A minibinder against MJ0123, variant by variant

The starting design is a helical minibinder of 88 residues that rests mainly its first and fourth helices against MJ0123, an uncharacterized protein from Methanocaldococcus jannaschii.

Target: MKINENKKDIKDIVNEILISLNINESINIEIKPMKQKIASFSFKTKTLRLNKYVVENFDEELLHYIILHELIHFKIKSINHGIKFENELRNYFSKNECDEIELKIIQKLI

Starting design: NDDGEIIILSKEEFKEFLKELREELKKALDYFIKNKKKSREILIKVLRKAARVPPMRKSARELLSSPEPLSMKVIKLAVMIEEAMAAQ

The predicted pose of the binder on its target:
């Protein structure tokens, strides 16, 4: 049996990002098997949905990025990847850093 | 008349088709950081190929017309391919 003693609980990661983004609203967190998606956010139900395989198998760096990406959409109240999204993301990662993290995500999927 | 004609594949042909798509997508990844234009060109070709096969056509056409960034399209295509592979 492999012990993952140093991995943060997903709820702690989500809470840290909510605080960092100055989001004062509560949200629901669901971890479940998902088809065709690694994560999603529902504005209607204020629910962050995370793919169970991703939560269980991706490291904290990748999980942080995935969760941050979804919660920025919630903060700006938009699904668009325009300038408002870019400005928020740049507070955390340079464009090159985003490219590197996104490449890692894709590589773990294929 | 167009390169977008629909192709009907058997179950075994579709499985091999998915393997080919995966390998072609990996080529787009070779350029993902160093040459975004070329990476995007390869992605478009892979999506057009996927759009010819009924099981993938709707999703592939949605990605082709989507204004999303390159990375999001690649992630979604990767998930689509791997889910289809798992279902075989």
């Amino acid at each position: 049996m492999k012990i993952n003693e140093n991995k943060k609980d997903i709820k702690d990661i989500v809470n840290e990002i909510l605080i960092s983004l100055n989001i004062n609203e509560s949200i629901n967190i669901e971890i479940k098997p998902m088809k065709q998606k690694i994560a999603s956010f529902s504005f209607k139900t204020k629910t962050l949905r995370l793919n169970k395989y991703v939560v269980e198998n991706f490291d904290e760096e990748l999980l942080h990025y995935i969760i941050l990406h979804e919660l920025i959409h919630f903060k700006i109240k938009s699904i668009n990847h325009g300038i408002k999204f870019e400005n928020e993301l740049r507070n955390y990662f340079s464009k090159n850093e985003c490219d590197e993290i996104e490449l890692k995500i894709i590589q773990k999927l294929i | 008349n167009d390169d977008g004609e629909i192709i009907i594949l058997s179950k075994e042909e579709f499985k091999e088709f998915l393997k080919e798509l995966r390998e072609e997508l990996k080529k787009a990844l070779d350029y993902f950081i160093k040459n975004k234009k070329k990476s995007r060109e390869i992605l478009i070709k892979v999506l057009r190929k996927a759009a010819r096969v009924p099981p993938m056509r709707k999703s592939a056409r949605e990605l082709l017309s989507s204004p999303e960034p390159l990375s999001m399209k690649v992630i979604k295509l990767a998930v689509m391919i791997e889910e289809a592979m798992a279902a075989q």

Binder residues L29, F32, V74, I75 and A78 cover a hydrophobic strip formed by the target's L103, I105, I106, L109 and I110. At its acidic end, binder K36 forms a salt bridge with target D99, and binder S71 hydrogen bonds to target E102. The fourth helix also reaches a target loop containing K35 and Q36.

Every structure and outcome here is computed, with nothing measured in a lab. Each variant is built on the best design so far, called the template, and compared with it.

In terms of predicted binding, is I33G+E83D an improvement or a regression over the starting design?

Prediction: A large regression. The binder can no longer be placed reliably. Its I33 had rested on target E100 and L103, while its E83 lay against target K35 and hydrogen bonded to the backbone of target Q36. Glycine removes a side chain and aspartate shortens one, so either could be responsible.

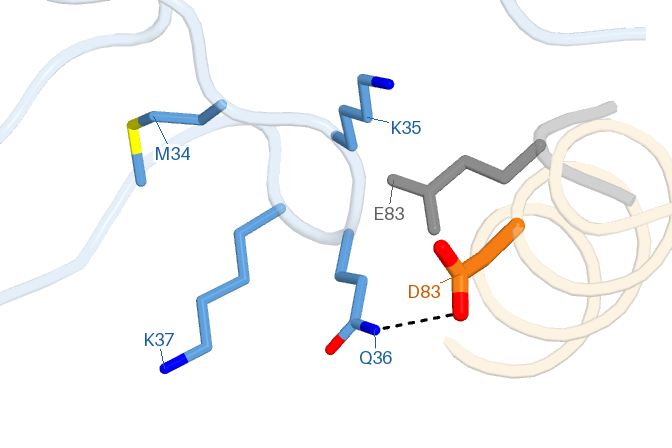
E83D beside target M34, K35, Q36 and K37, with the old side chain gray, the new one orange and target residues blue. Only one of the repeated predictions is pictured each time, with dashes for its possible hydrogen bonds; the text follows the consensus of the predictions, so the two can differ.

Does L63I+K76M favour modelled binding or disfavour it?

Prediction: Favours it, and this variant becomes the template. Binder position 63 makes no lasting contact either way, but M76 now grazes target Q36. Binder V79 gains contact with target K35, while binder E83 loses its hydrogen bond. Removing a positive charge near this lysine-rich loop may help, though the contacts offer little explanation.

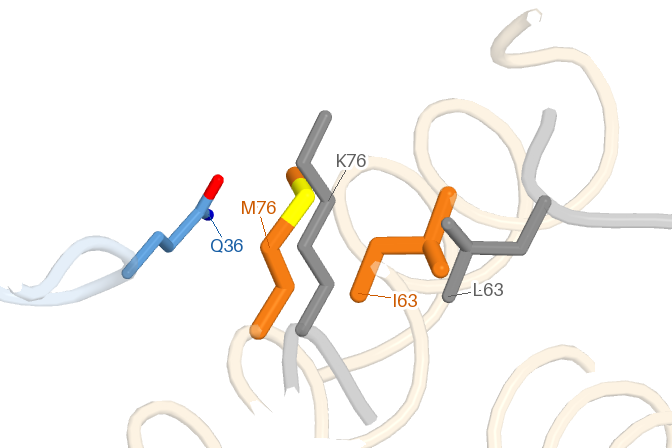
K76M and L63I with target Q36.

Which label fits K36L+E83I: beneficial, detrimental, or neutral?

Prediction: Strongly detrimental, with no dependable binding arrangement. Leucine cannot keep the salt bridge to target D99, and isoleucine removes a negative charge beside target K35. Both plausibly give up favourable electrostatics.

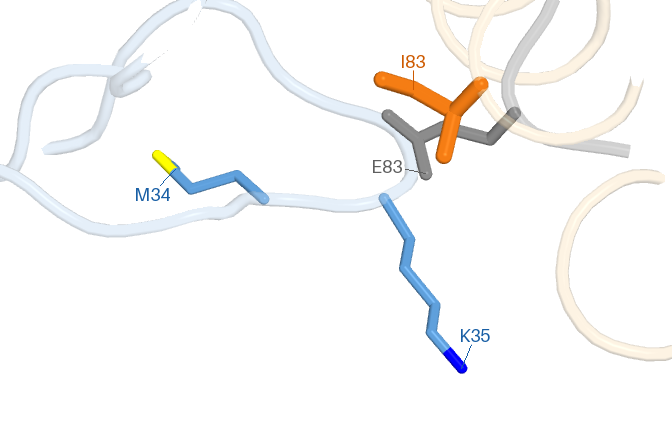
E83I beside target M34 and K35.

What happens to predicted affinity when S71R+A78Y is introduced?

Prediction: Affinity falls. Binder R71 trades serine's hydrogen bond for a salt bridge to target E102, and binder Y78 meets target I110 where alanine met L109. The binder shifts, and despite some new contacts, its K26 leaves target I110 and its L29 leaves target L103. The larger side chains may not fit the original arrangement.

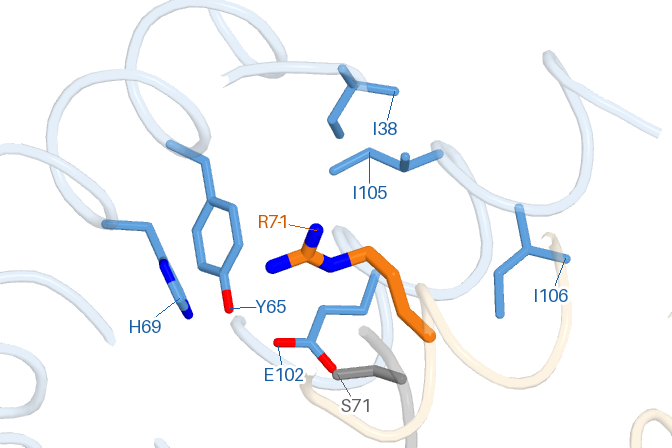
S71R among target I38, Y65, H69, E102, I105 and I106.

Claim: K36H+M80E and the template are expected to bind about equally. True or false?

Prediction: False; the variant is expected to bind far worse, and no convincing complex emerges. Histidine, shorter than lysine and mostly uncharged, is probably a poor partner for target D99. Binder M80 only brushed target K35, but placing a charge there could also contribute.

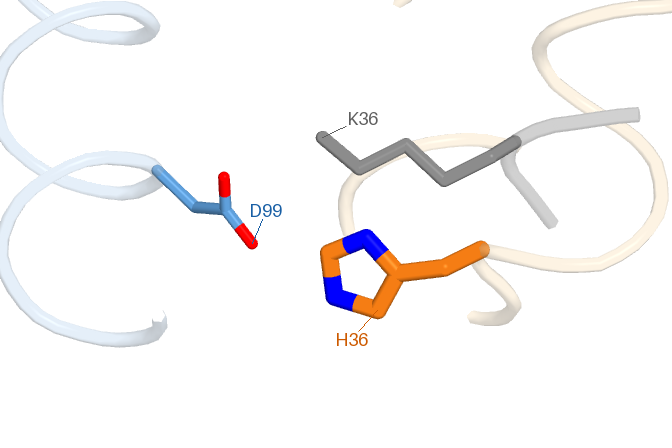
K36H beside target D99.

How does K26E+M76L affect computed affinity?

Prediction: Affinity decreases sharply, and the binder's placement becomes uncertain. Binder K26 had leaned on target I110, which ends the chain shown, so glutamate might be repelled by the terminal carboxylate. Branched leucine might also sit less easily than methionine beside target Q36.

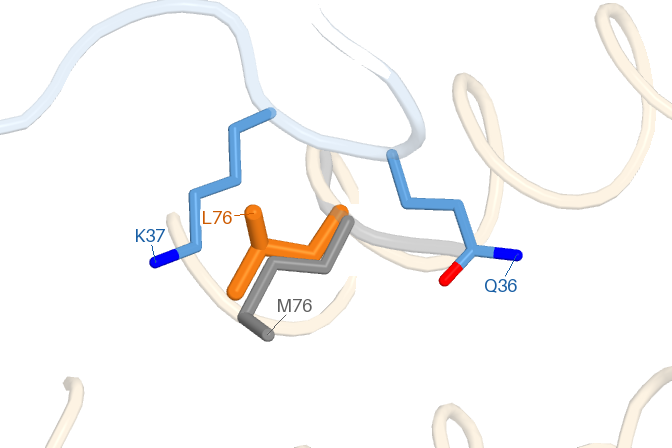
M76L beside target Q36 and K37.

For predicted binding, is L29A+M85R an improvement or a regression over the template?

Prediction: A slight improvement, and both substitutions carry forward. Binder A29 only skims target L103, I106 and I110, which leucine covered, and position 85 stays off the interface. Binder L25 and I75 gain contacts with target I110 and L109 respectively, while binder E82 leaves target I110. A smaller side chain may let its neighbours settle closer.

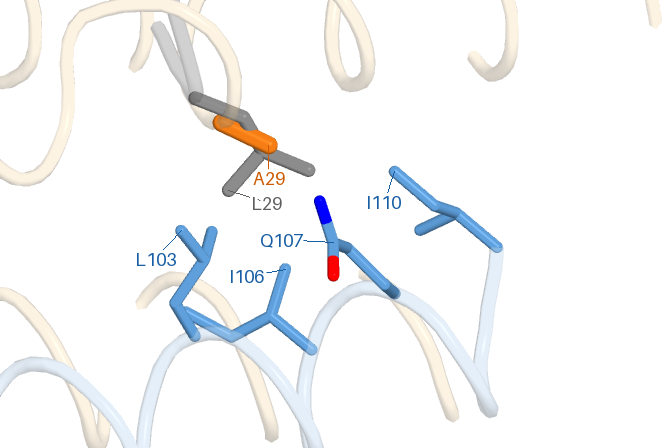
L29A facing target L103, I106, Q107 and I110.

Does I75M+E82R favour modelled binding or disfavour it?

Prediction: Favours it greatly, making this the new template. Binder M75 keeps isoleucine's contacts with target I105, I106 and L109, exchanging I38 for E102. Where binder E82 had no stable partner, R82 lies against target Y53 and hydrogen bonds to it and to the backbone of target K108 and L109. Binder R22 and I63 also join the interface. Arginine's reach and multiple hydrogen bond donors seem well suited here, though neither substitution is tested alone.

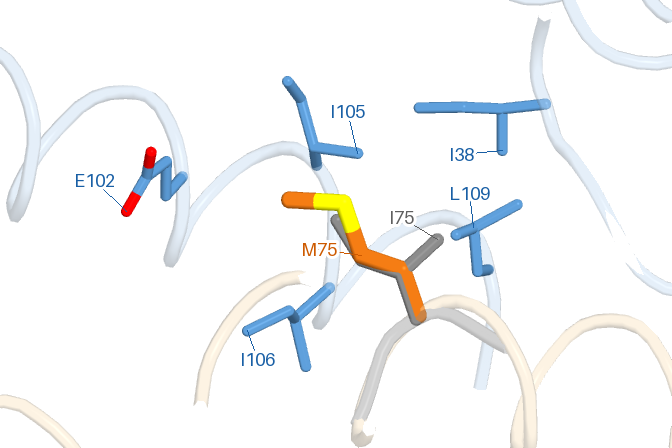
I75M among target I38, E102, I105, I106 and L109.

Is F17R+L77M best labelled beneficial, detrimental, or neutral?

Prediction: Neutral, so the template stays. Neither position holds a contact with the target before or after, which may explain the tolerance despite small rearrangements elsewhere.

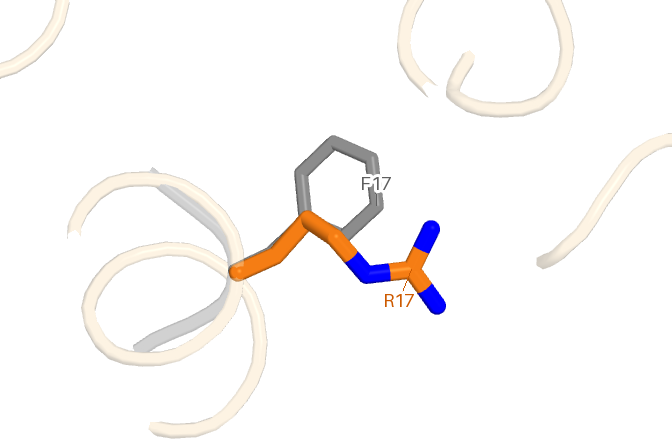
F17R, with no target residue close enough to be drawn.

What happens to expected affinity with E62K+M75A?

Prediction: Affinity holds about steady, and the template is kept. Binder position 62 grazes target Q36 with either charge. Alanine gives up methionine's broad packing for a light touch on target L109, while binder A78 picks up target I110. A large side chain at position 75 therefore seems dispensable in this setting.

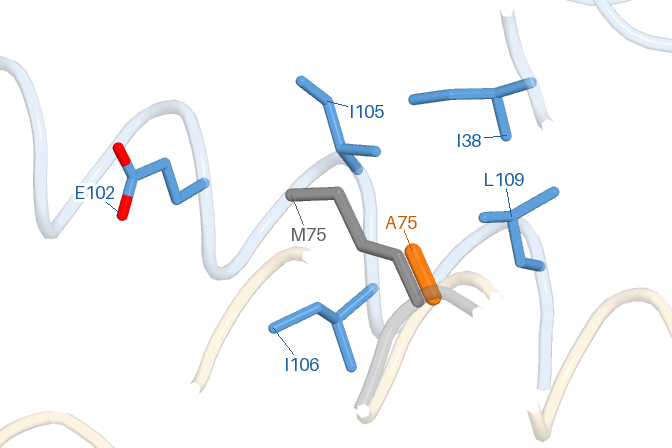
M75A among target I38, E102, I105, I106 and L109.

Claim: M72T+M75R matches the template in predicted binding. True or false?

Prediction: False; the variant is modelled to bind worse. Binder T72 loses methionine's contact with target H69, and binder P69 leaves target H81. Binder R75 forms a salt bridge with target E102 but no longer covers target I106. Since alanine is tolerated at 75, the cost may come from putting a charge among hydrophobic residues, or from the loss at 72.

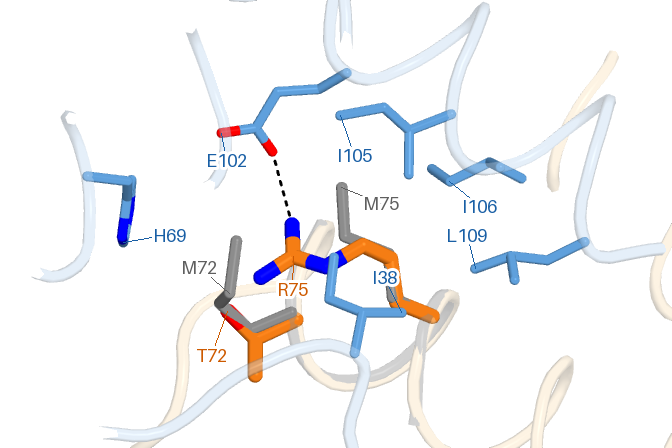
M75R and M72T with target I38, H69, E102, I105, I106 and L109.

What effect does I33K+K36R have on computed affinity?

Prediction: None discernible, so neither is kept. Binder K33 still lies against target E100 and L103 and adds a salt bridge to the former. Binder R36 preserves the bridge to target D99 but approaches the like-charged target K95. Attraction and repulsion may roughly cancel.

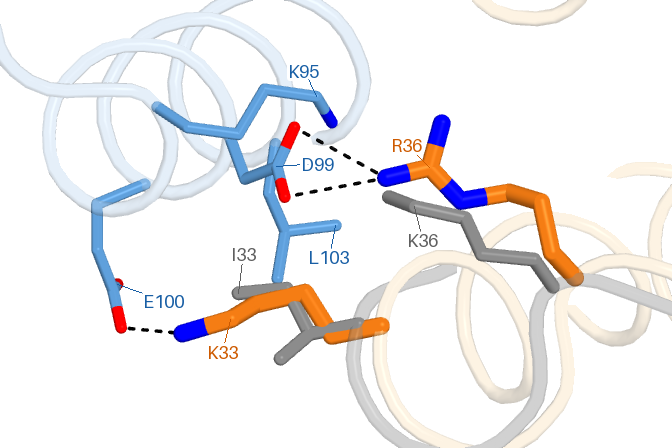
I33K and K36R with target K95, D99, E100 and L103.

In modelled binding, is P69S+V79L an improvement or a regression?

Prediction: A regression. Binder S69 loses proline's contact with target H81. Binder L79 stays on target K35 and Q36 but exchanges L109 for K37, while binder I63 and M76 leave target Q36. Leucine may crowd the target loop, and serine may loosen the binder's own.

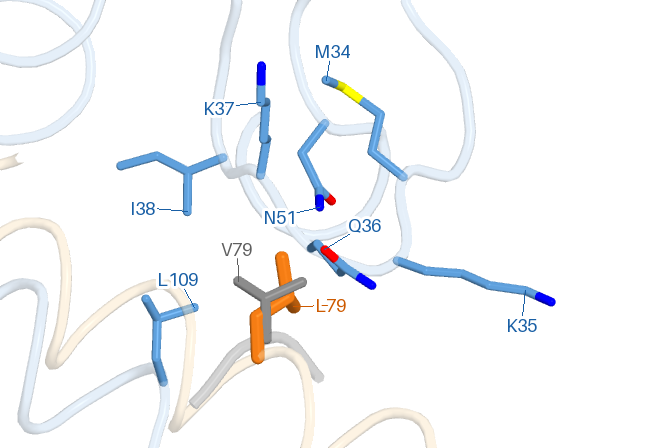
V79L with target M34 through I38, N51 and L109.

Does M80L+E83K favour predicted binding or disfavour it?

Prediction: Neither, it seems, and the template stands. Binder L80 sits more firmly on target K35 than methionine did, while K83 reduces glutamate's contact to a light touch. Binder S59 and E62 gain hydrogen bonds to target K35 and Q36 respectively, perhaps compensating. A negative charge at 83 appears not to be essential.

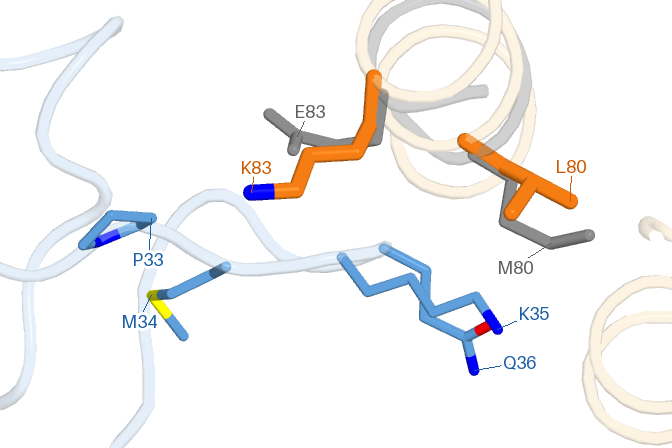
E83K and M80L beside target P33, M34, K35 and Q36.

The best design overall carries L29A+L63I+I75M+K76M+E82R+M85R. It has a confidently modelled interface and is predicted to bind far better than the start.

Final design: NDDGEIIILSKEEFKEFLKELREELKKAADYFIKNKKKSREILIKVLRKAARVPPMRKSAREILSSPEPLSMKVMMLAVMIREARAAQ

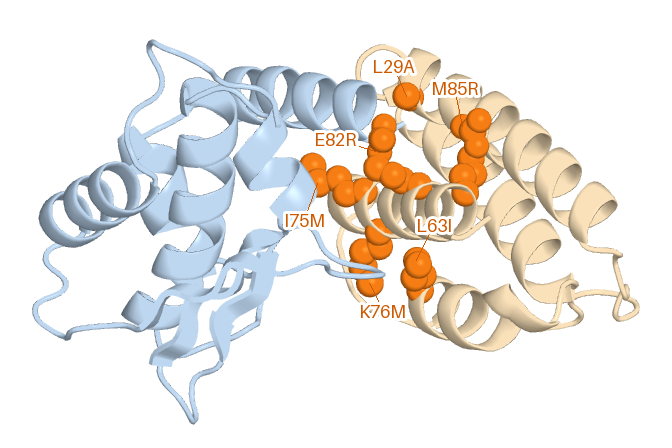
The final complex, with the target pale blue, the binder pale orange and side chains that differ from the start as orange spheres.

The predictions favour a binder that covers the target's hydrophobic strip and has polar anchors at both ends. Binder L25, F32, V74, M75, A78 and V79 provide the nonpolar cover, although 75 tolerates alanine, as does 29. At one end, the favoured designs pair lysine or arginine at binder position 36 with target D99, and serine at 71 with target E102. At the other, binder R82 reaches target Y53 and the backbone of target K108 and L109, while binder R22 and K26 rest on target I110. Uncharged binder residues S59, I63 and M76 accompany target Q36.

Because substitutions come in pairs, the warnings are inferences. The predictions favour keeping positive charge at binder positions 26 and 36, a substantial side chain at 33, and binder P69 and M72 against the target's histidines. They argue against extra bulk at 71, 78 and 79, and against arginine at 75, even when it brings a new salt bridge.